The target is a PqqD family protein from an unclassified Sphingomonas.

Target sequence: MNDMTLDDGSMIARNEALVAAQVGDQAMLMDLDSGAMFQLNRTGARIWELVETPCTLADLIAALERGFPGGGDTLRDDVVAFVAQMRETGLLEISA

Starting binder sequence: MPKFEISKNYFDDGYPEEYEIEIEELDEPGIPYRVLVKDKNGKVKNEFFLDENVDPEEFAEAVYLLLEIYKKKN

Structure prediction before any mutation:
Amino acid sequence: MNDMTLDDGSMIARNEALVAAQVGDQAMLMDLDSGAMFQLNRTGARIWELVETPCTLADLIAALERGFPGGGDTLRDDVVAFVAQMRETGLLEISA
Amino acid sequence: MPKFEISKNYFDDGYPEEYEIEIEELDEPGIPYRVLVKDKNGKVKNEFFLDENVDPEEFAEAVYLLLEIYKKKN
């Protein structure tokens, strides 16, 4: 993926065509336009939960640092990569 | 170190109008179950492999819920 770089002010929001169901600490999502289904693990499902209302990348990272204090120095890079993947798959919309 | 994961599951011919959801126990370490979506003729339209941390009945109910929402919208 030859992507643009997300920055701290980037606004992250759910694609409104998605619906979700909780399965334990995971989430199952469906794109109501295409019928594609997605399974998020515990950490991915937390991101989905945190963007129930639009938030900035900075706010998202701060919330994840509180929830996963063992994330260390790589957490930001991991979040940026995963958020980009979620956008690519159609789960999120991102605007600066 | 958290790892963020997403898996995509798709249906070749779209979701069947009439379907059954089955839970099948597997004899595989680490993958005790799979959930199957079958059409009215018994053809498997999709499958989901579950690790040990996922309750197969809860997962099947989530699949059912999402498929029913999709059907009502389309």
């Amino acid at each position: 993926m030859n992507d643009m770089t997300l920055d701290d002010g980037s606004m992250i929001a759910r694609n409104e065509a998605l619906v979700a169901a909780q399965v334990g600490d995971q989430a199952m999502l469906m794109d109501l336009d295409s019928g594609a289904m997605f399974q998020l693990n515990r950490t991915g499902a937390r991101i989905w939960e945190l963007v129930e209302t639009p938030c900035t990348l900075a706010d998202l990272i701060a919330a994840l640092e509180r929830g996963f204090p063992g994330g260390g120095d790589t957490l930001r890079d991991d979040v940026v990569a995963f958020v980009a993947q979620m956008r690519e798959t159609g789960l999120l919309e991102i605007s600066a | 170190m958290p790892k963020f994961e997403i898996s995509k599951n798709y249906f070749d011919d779209g979701y069947p109008e009439e379907y059954e959801i089955e839970i099948e126990e597997l004899d595989e370490p680490g993958i005790p179950y799979r959930v199957l979506v079958k059409d009215k003729n018994g053809k498997v339209k999709n499958e989901f492999f579950l690790d040990e941390n996922v309750d197969p009945e809860e997962f099947a109910e989530a699949v059912y819920l999402l498929l029913e929402i999709y059907k009502k919208k389309n």

All structures and binding outcomes here are predictions drawn from a modelled interface, and none is measured.

## Candidate 1

In the starting design, our first reference, binder Phe11 grazes target Met37, while binder Glu58 rests on target Val23 and hydrogen-bonds to the Gly24 backbone. Consider F11Y/E58K. Does it raise, lower, or preserve binding?

Prediction: Preserves it, so the reference stays. Tyr11 has no lasting contact, and Lys58 only brushes Val23. The bond to Gly24 appears dispensable.

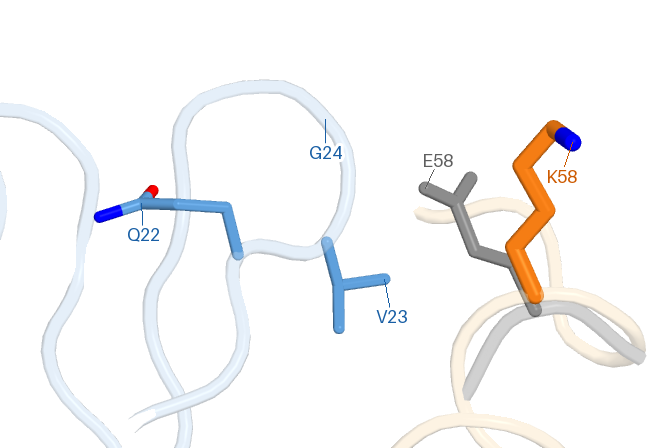
E58K beside target Gln22, Val23 and Gly24, with the old side chain in gray, the new one in orange and target residues in blue. Only one of the repeated predictions is pictured each time, with dashes for its possible hydrogen bonds; a bond that most other predictions lack is treated as absent in the text.

## Candidate 2

Binder Ile6, on the first strand, sits against target Phe38, Leu40, Phe82, Gln85 and Leu91. The binder's loop residue Tyr15 touches target Met30, Gly35 and Met37, and hydrogen-bonds to the Gly35 backbone. Does I6L/Y15F weaken the interaction?

Prediction: No, it is essentially unaffected, and neither edit is kept. Leu6 adds target Thr89, while Phe15 loses its hold. A gain may offset a loss, or both changes may matter little.

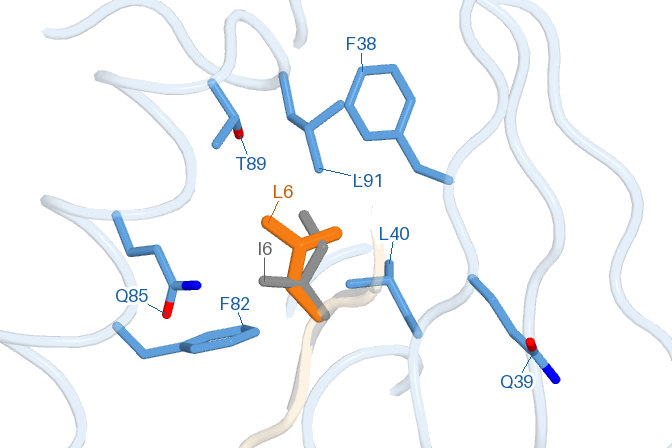
I6L among target Phe38, Leu40, Phe82, Gln85, Thr89 and Leu91.

## Candidate 3

On the binder's helix, Ile69 touches target Leu32, and Tyr70 lies against target Met30, Leu32 and Gly35. Does I69A/Y70R improve binding?

Prediction: No, it's roughly neutral, and the reference stands. Arg70 keeps the tyrosine's neighbours and hydrogen-bonds to the backbone of target Leu32 and Asp33. However, Ala69 hardly reaches Leu32, and binder Asn74 loses its bond there, which may cancel any benefit.

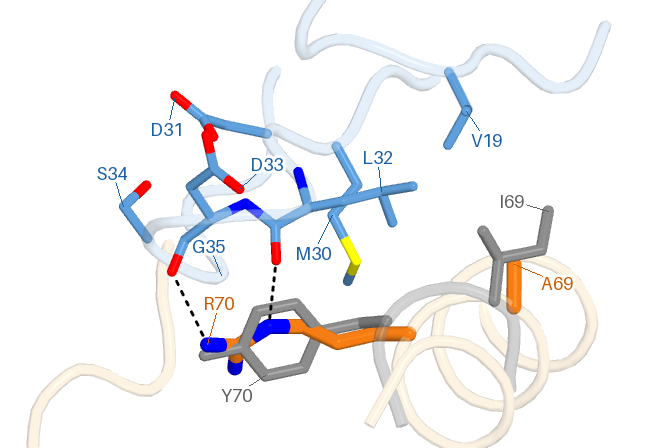
I69A/Y70R near target Met30, Leu32, Asp33 and Gly35.

## Candidate 4

Ala62, in the binder's helix, only skims target Ala21, Val23 and Met28. Does A62R impair binding?

Prediction: No; binding is left intact, though the edit is not adopted. Arg62 settles against Ala21 and Val23, while binder Leu66 loses Ala21. The long, flexible side chain seems to fit by redistributing the packing.

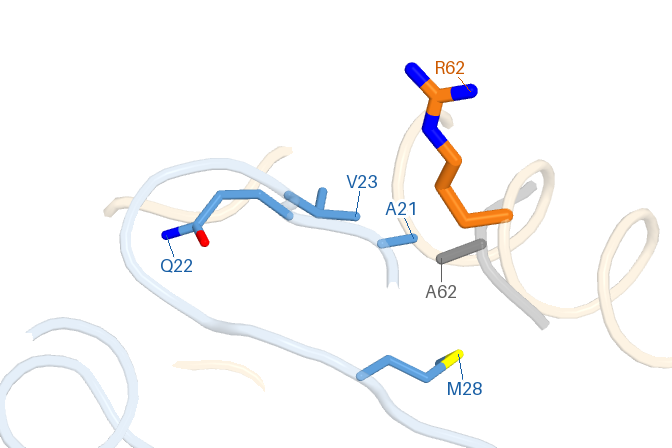
A62R beside target Ala21, Val23 and Met28.

## Candidate 5

Phe48, on the binder's fourth strand, lies against target Met28 and Met37, and binder Glu58 meets target Val23 and Gly24. Consider F48R/E58D. Does binding rise, fall, or hold?

Prediction: It holds, and the reference is unchanged. Arg48 merely grazes target Gln39, and Asp58 grazes Val23. The contacts do not explain why giving up an aromatic ring against the methionines costs so little.

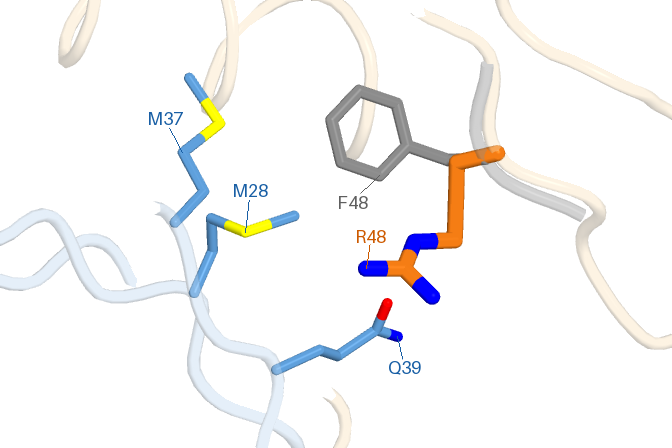
F48R near target Met28, Met37 and Gln39.

## Candidate 6

The binder's loop residue Val54 brushes target Val23 and Gln26, and its helix residue Val63 touches target Met37. Does V54F/V63A weaken the interaction?

Prediction: No, it stays about the same, and both edits are dropped. Phe54 makes fuller contact with Val23 and Gln26, while Ala63 meets target Met28 in place of Met37. Covering this patch brings no evident net gain.

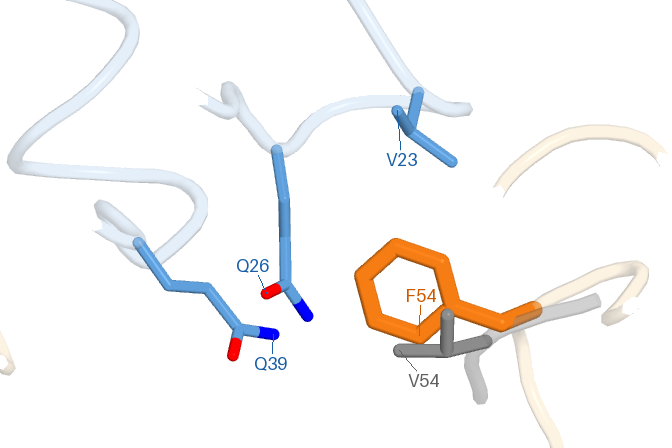
V54F beside target Val23, Gln26 and Gln39.

## Candidate 7

Binder Ile6 occupies the largely hydrophobic patch formed by target Phe38, Leu40, Phe82, Gln85 and Leu91. Does I6M improve binding?

Prediction: Yes, and this becomes the reference. Met6 keeps those partners and adds target Thr89. Its flexible, unbranched chain probably adapts better to the space between the target's strand and helix. Leucine also reaches Thr89 in candidate 2, so that contact alone may not explain the gain, although Y15F clouds the comparison.

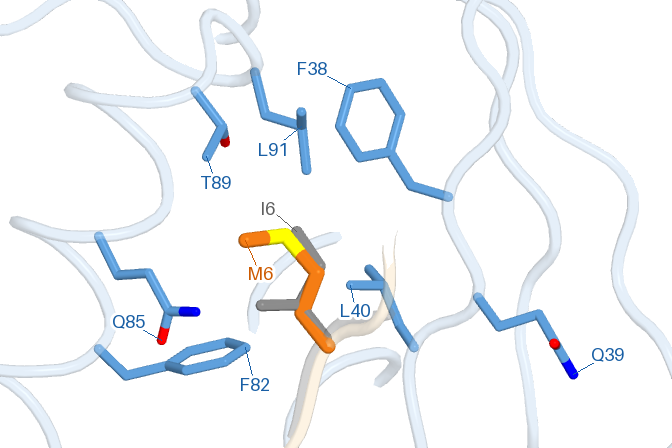
I6M among target Phe38, Leu40, Phe82, Gln85, Thr89 and Leu91.

## Candidate 8

Phe4, near the binder's N-terminus, nestles among target Thr43, Ile47, Leu64, Leu75, Asp78, Val79 and Phe82. Binder Val54 touches target Gln26. Does F4L/V54Y impair binding?

Prediction: Yes, binding is impaired, so the reference stays. Leu4 no longer reaches Leu64, Leu75 or Val79. Tyr54 gains hydrogen bonds to target Gln26 and Gln39, but these probably cannot make up for an underfilled hydrophobic pocket.

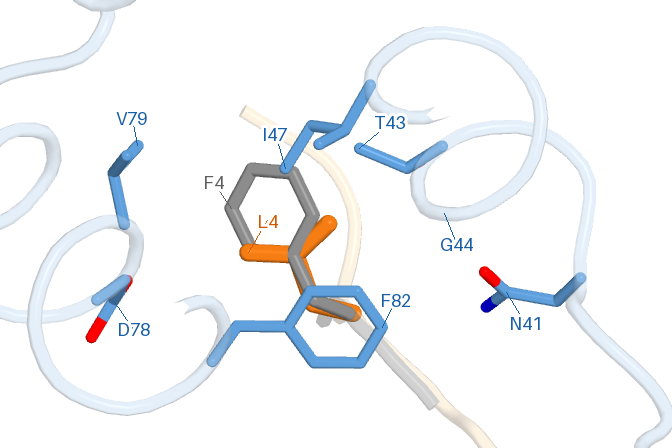
F4L among target Thr43, Ile47, Asp78, Val79 and Phe82.

## Candidate 9

The binder's loop residues Phe11 and Asp12 have no stable contact with the target in the reference. Consider F11P/D12K. Does it raise, lower, or preserve binding?

Prediction: Raises it, and both edits join I6M in the reference. Pro11 rests on target Gly35, while Lys12 remains without a partner. Proline restricts the backbone and may hold the loop in a useful shape, but the charge reversal could contribute too.

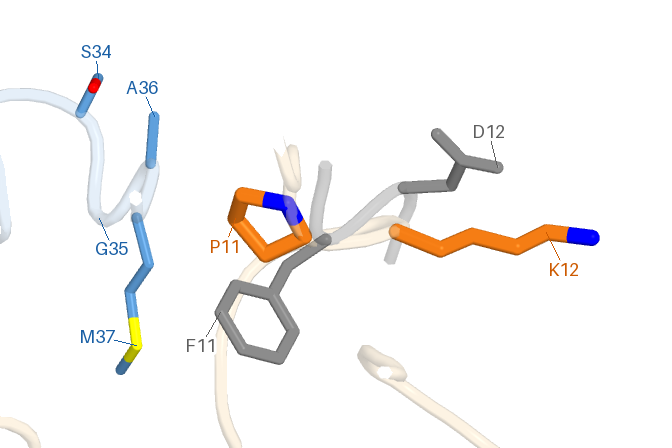
F11P/D12K near target Ser34, Gly35, Ala36 and Met37.

## Candidate 10

Binder Asn9 pairs backbone to backbone with target Met37, and binder Pro11 touches target Gly35. Does N9S/P11E weaken the interaction?

Prediction: Yes, it weakens it, and the pair is discarded. Ser9 keeps the backbone bond, but Glu11 leaves Gly35. Losing proline may loosen the loop, though its effect cannot be separated from that of losing asparagine.

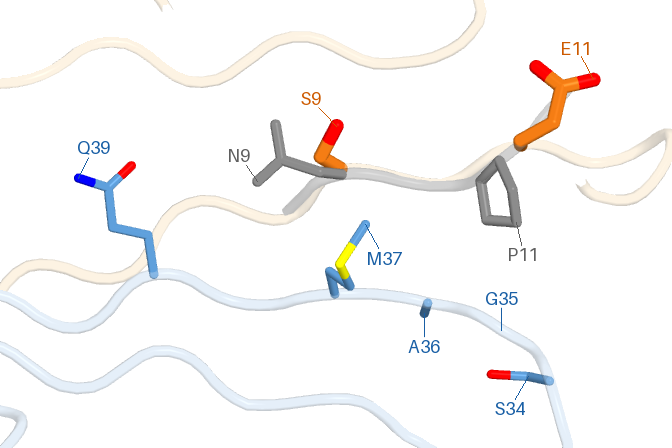
N9S/P11E near target Gly35, Ala36, Met37 and Gln39.

## Candidate 11

Binder Pro11 sits on target Gly35, while binder Ala62 lightly touches target Ala21 and Val23. Does P11Q/A62V improve binding?

Prediction: No, it makes binding far worse, and the reference stands. Gln11 finds no steady partner. Val62 presses against target Ala21, Val23 and Met28, while binder Leu66 loses target Ala20 and Ala21. Removing proline may again be costly, and valine, branched close to the backbone, may crowd a site where flexible arginine fits.

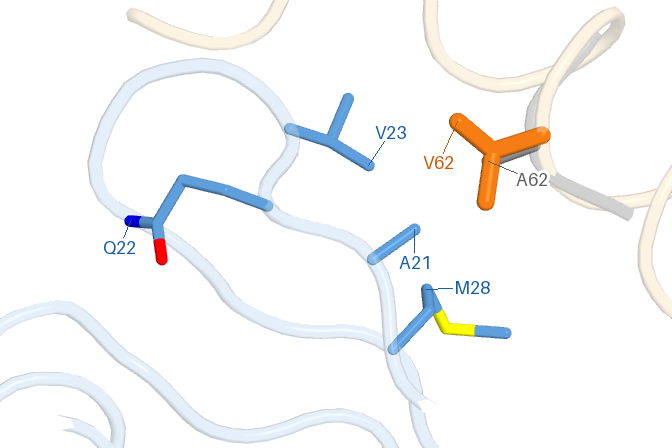
A62V beside target Ala21, Val23 and Met28.

## Candidate 12

Lys8, on the binder's first strand, lies along target Phe38. Does K8Y impair binding?

Prediction: Yes, binding suffers, so lysine stays. Tyr8 keeps Phe38 and adds target Thr89, but binder Met6 loses target Leu91. The ring may disturb the neighbouring methionine's fit, at a cost greater than its own new contact repays.

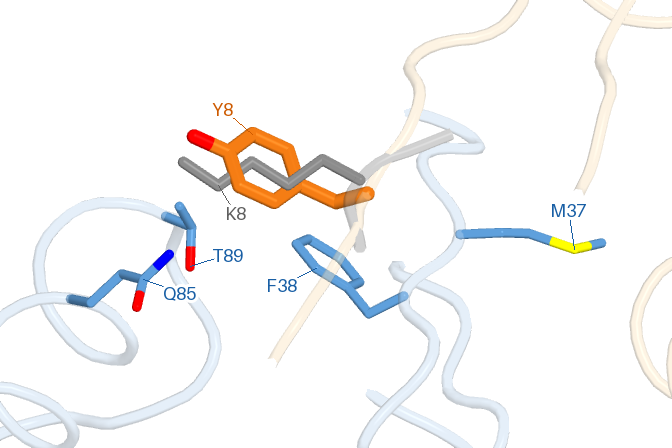
K8Y near target Phe38, Gln85 and Thr89.

## Candidate 13

Binder Phe4 fills the pocket lined by target Ile47, Leu75, Val79 and Phe82. Binder Tyr15 touches target Met30 and hydrogen-bonds to the Gly35 backbone. Consider F4Y/Y15E. Does binding rise, fall, or hold?

Prediction: It falls sharply, and neither edit is kept. Tyr4 loses Leu75, while Glu15 gives up the hydrogen bond and only skims the surface. Burying a hydroxyl in an oily pocket and placing a charge beside methionines are both plausible penalties.

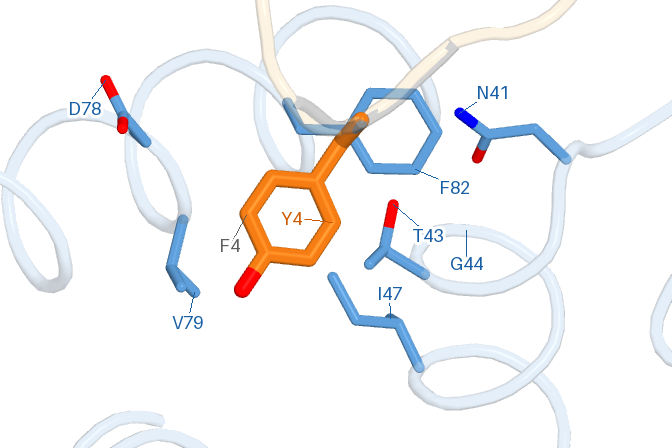
F4Y among target Thr43, Ile47, Asp78, Val79 and Phe82.

## Candidate 14

Lys73, at the end of the binder's helix, touches target Leu32 and forms a salt bridge with Asp33. Does K73R weaken the interaction?

Prediction: No, it is essentially unaffected, and the reference keeps lysine. Arg73 makes both of the same contacts, suggesting that either long, positive side chain serves.

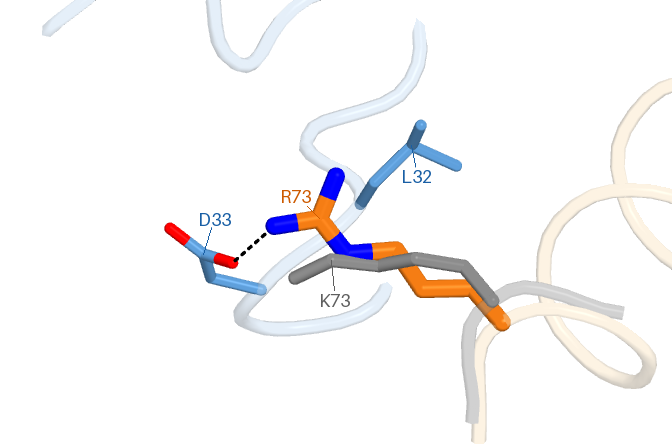
K73R beside target Leu32 and Asp33.

## Candidate 15

Binder Glu5 lies against target Asn41 and hydrogen-bonds to it through its own backbone. The binder's last residue, Asn74, bonds to the backbone of target Leu32. Does E5I/N74W improve binding?

Prediction: No, it makes binding worse, so both edits are dropped. Ile5 retains the Asn41 contacts, whereas Trp74 loses the bond and just brushes target Asp33. That bond also disappears in neutral candidate 3, so poorly buried hydrophobic side chains may be part of the cost.

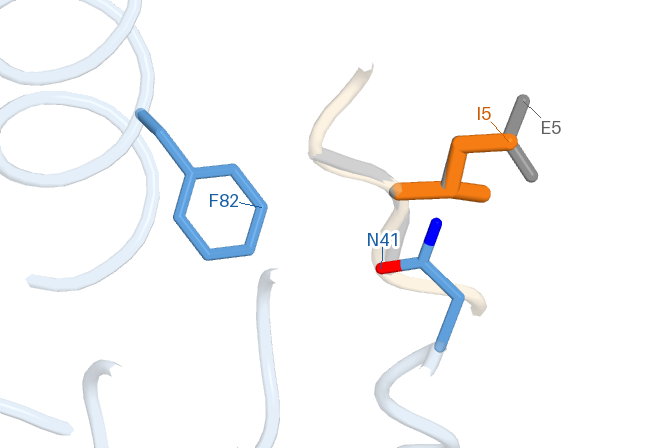
E5I near target Asn41 and Phe82.

## Candidate 16

Asn9 ends the binder's first strand with a backbone hydrogen bond to target Met37. Does N9I impair binding?

Prediction: Yes, severely, and asparagine stays. Ile9 keeps the backbone bond, so the contacts do not explain the loss. Perhaps asparagine's shape and polar amide suit the passage from strand to loop, which would also fit the decline with serine in candidate 10.

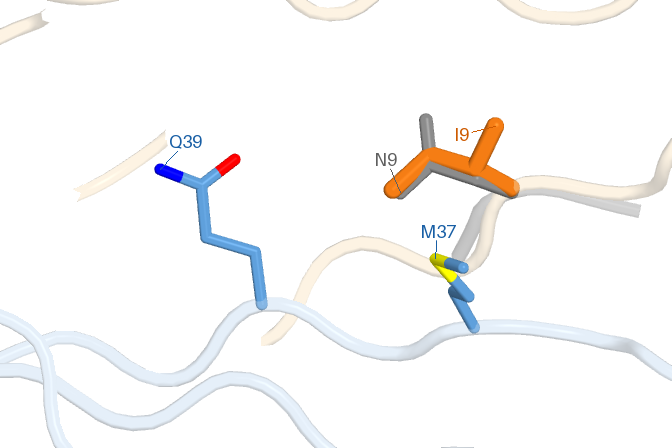
N9I beside target Met37 and Gln39.

## Candidate 17

The binder's loop residue Asp13 has no regular partner on the target, while its helix residue Phe59 meets target Val23, Met28 and Gln39. Consider D13A/F59Y. Does it raise, lower, or preserve binding?

Prediction: Lowers it, leaving the reference in place. Tyr59 keeps those neighbours and adds a hydrogen bond to Gln39, but binder Met6 loses target Phe38. The hydroxyl may shift the interface, or Asp13 may help shape its loop.

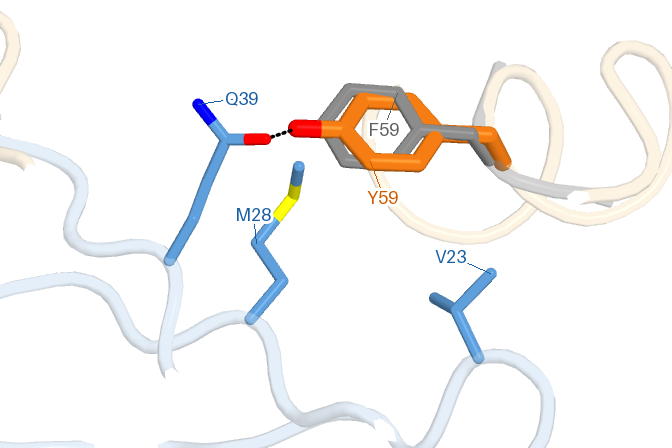
F59Y beside target Val23, Met28 and Gln39.

## Candidate 18

Binder Ser7 touches target Gln39 and pairs with its backbone, and binder Phe59 rests against target Val23, Met28 and Gln39. Does S7I/F59E weaken the interaction?

Prediction: No, the interaction tightens, and both edits enter the reference. Ile7 keeps the serine's contacts, while Glu59 retains only Met28. Gln39 now meets binder Asn9 and Phe48, hydrogen-bonding to the former. Isoleucine may steady the strand, and removing the ring may let Gln39 settle differently, but neither edit is tested alone.

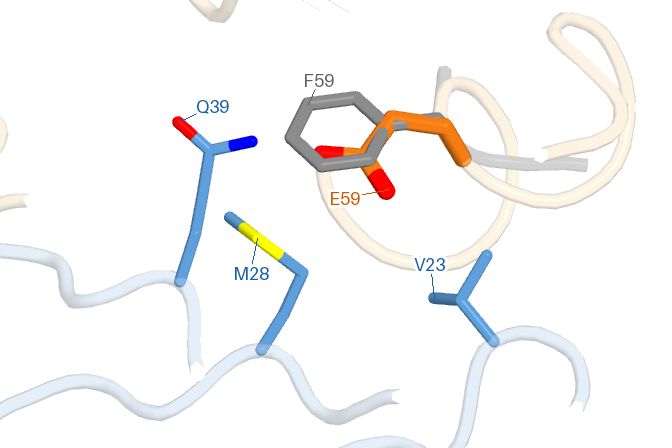
F59E beside target Val23, Met28 and Gln39.

## The final design

The best design carries I6M/S7I/F11P/D12K/F59E. It is predicted to bind far better than the start, and its interface is modelled with confidence.

Final binder sequence: MPKFEMIKNYPKDGYPEEYEIEIEELDEPGIPYRVLVKDKNGKVKNEFFLDENVDPEEEAEAVYLLLEIYKKKN

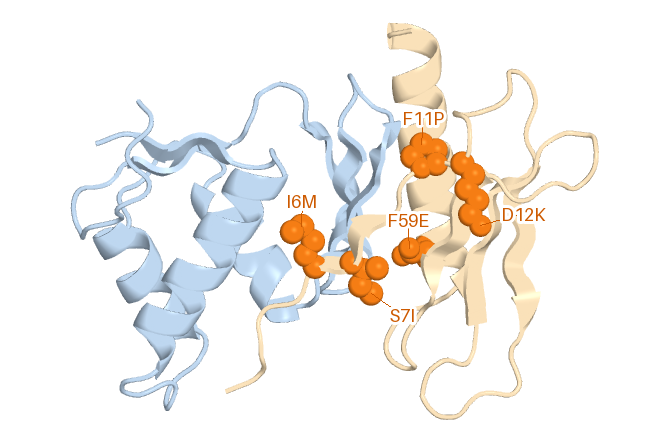
The whole final complex, with the target in pale blue, the binder in pale orange and the side chains that differ from the start as orange spheres.

## What does this target want from a binder?

The predictions favor a binder strand whose backbone at positions 5, 7 and 9 pairs with target Asn41, Gln39 and Met37, with hydrophobic anchors alongside. Binder Phe4 fills the pocket around target Ile47, Leu75, Val79 and Phe82. Binder Met6 spans the patch around target Phe38, Leu40 and Leu91, and is the only gain traced to a single edit.

Further along the binder, they favor flexible Lys8, polar Asn9 and rigid Pro11. Pro11 with Lys12, and Ile7 with Glu59, earn their gains as pairs. Binder Leu66 and Tyr70 lay large hydrophobic and aromatic side chains over the surface around target Met30, while positions 48, 58, 69, 70 and 73 accept the replacements tried with little predicted change.

The predictions argue against tyrosine at binder position 8 and especially isoleucine at 9. Less directly, because the edits come in pairs, they discourage shrinking Phe4 or giving it a hydroxyl, replacing Pro11, and making the combinations E5I/N74W or D13A/F59Y. Glu15 and Val62 are also suspect, since each appears in a large predicted loss. Overall, they favor protecting the fit of binder Phe4, Met6 and the adjoining loop over adding contacts elsewhere.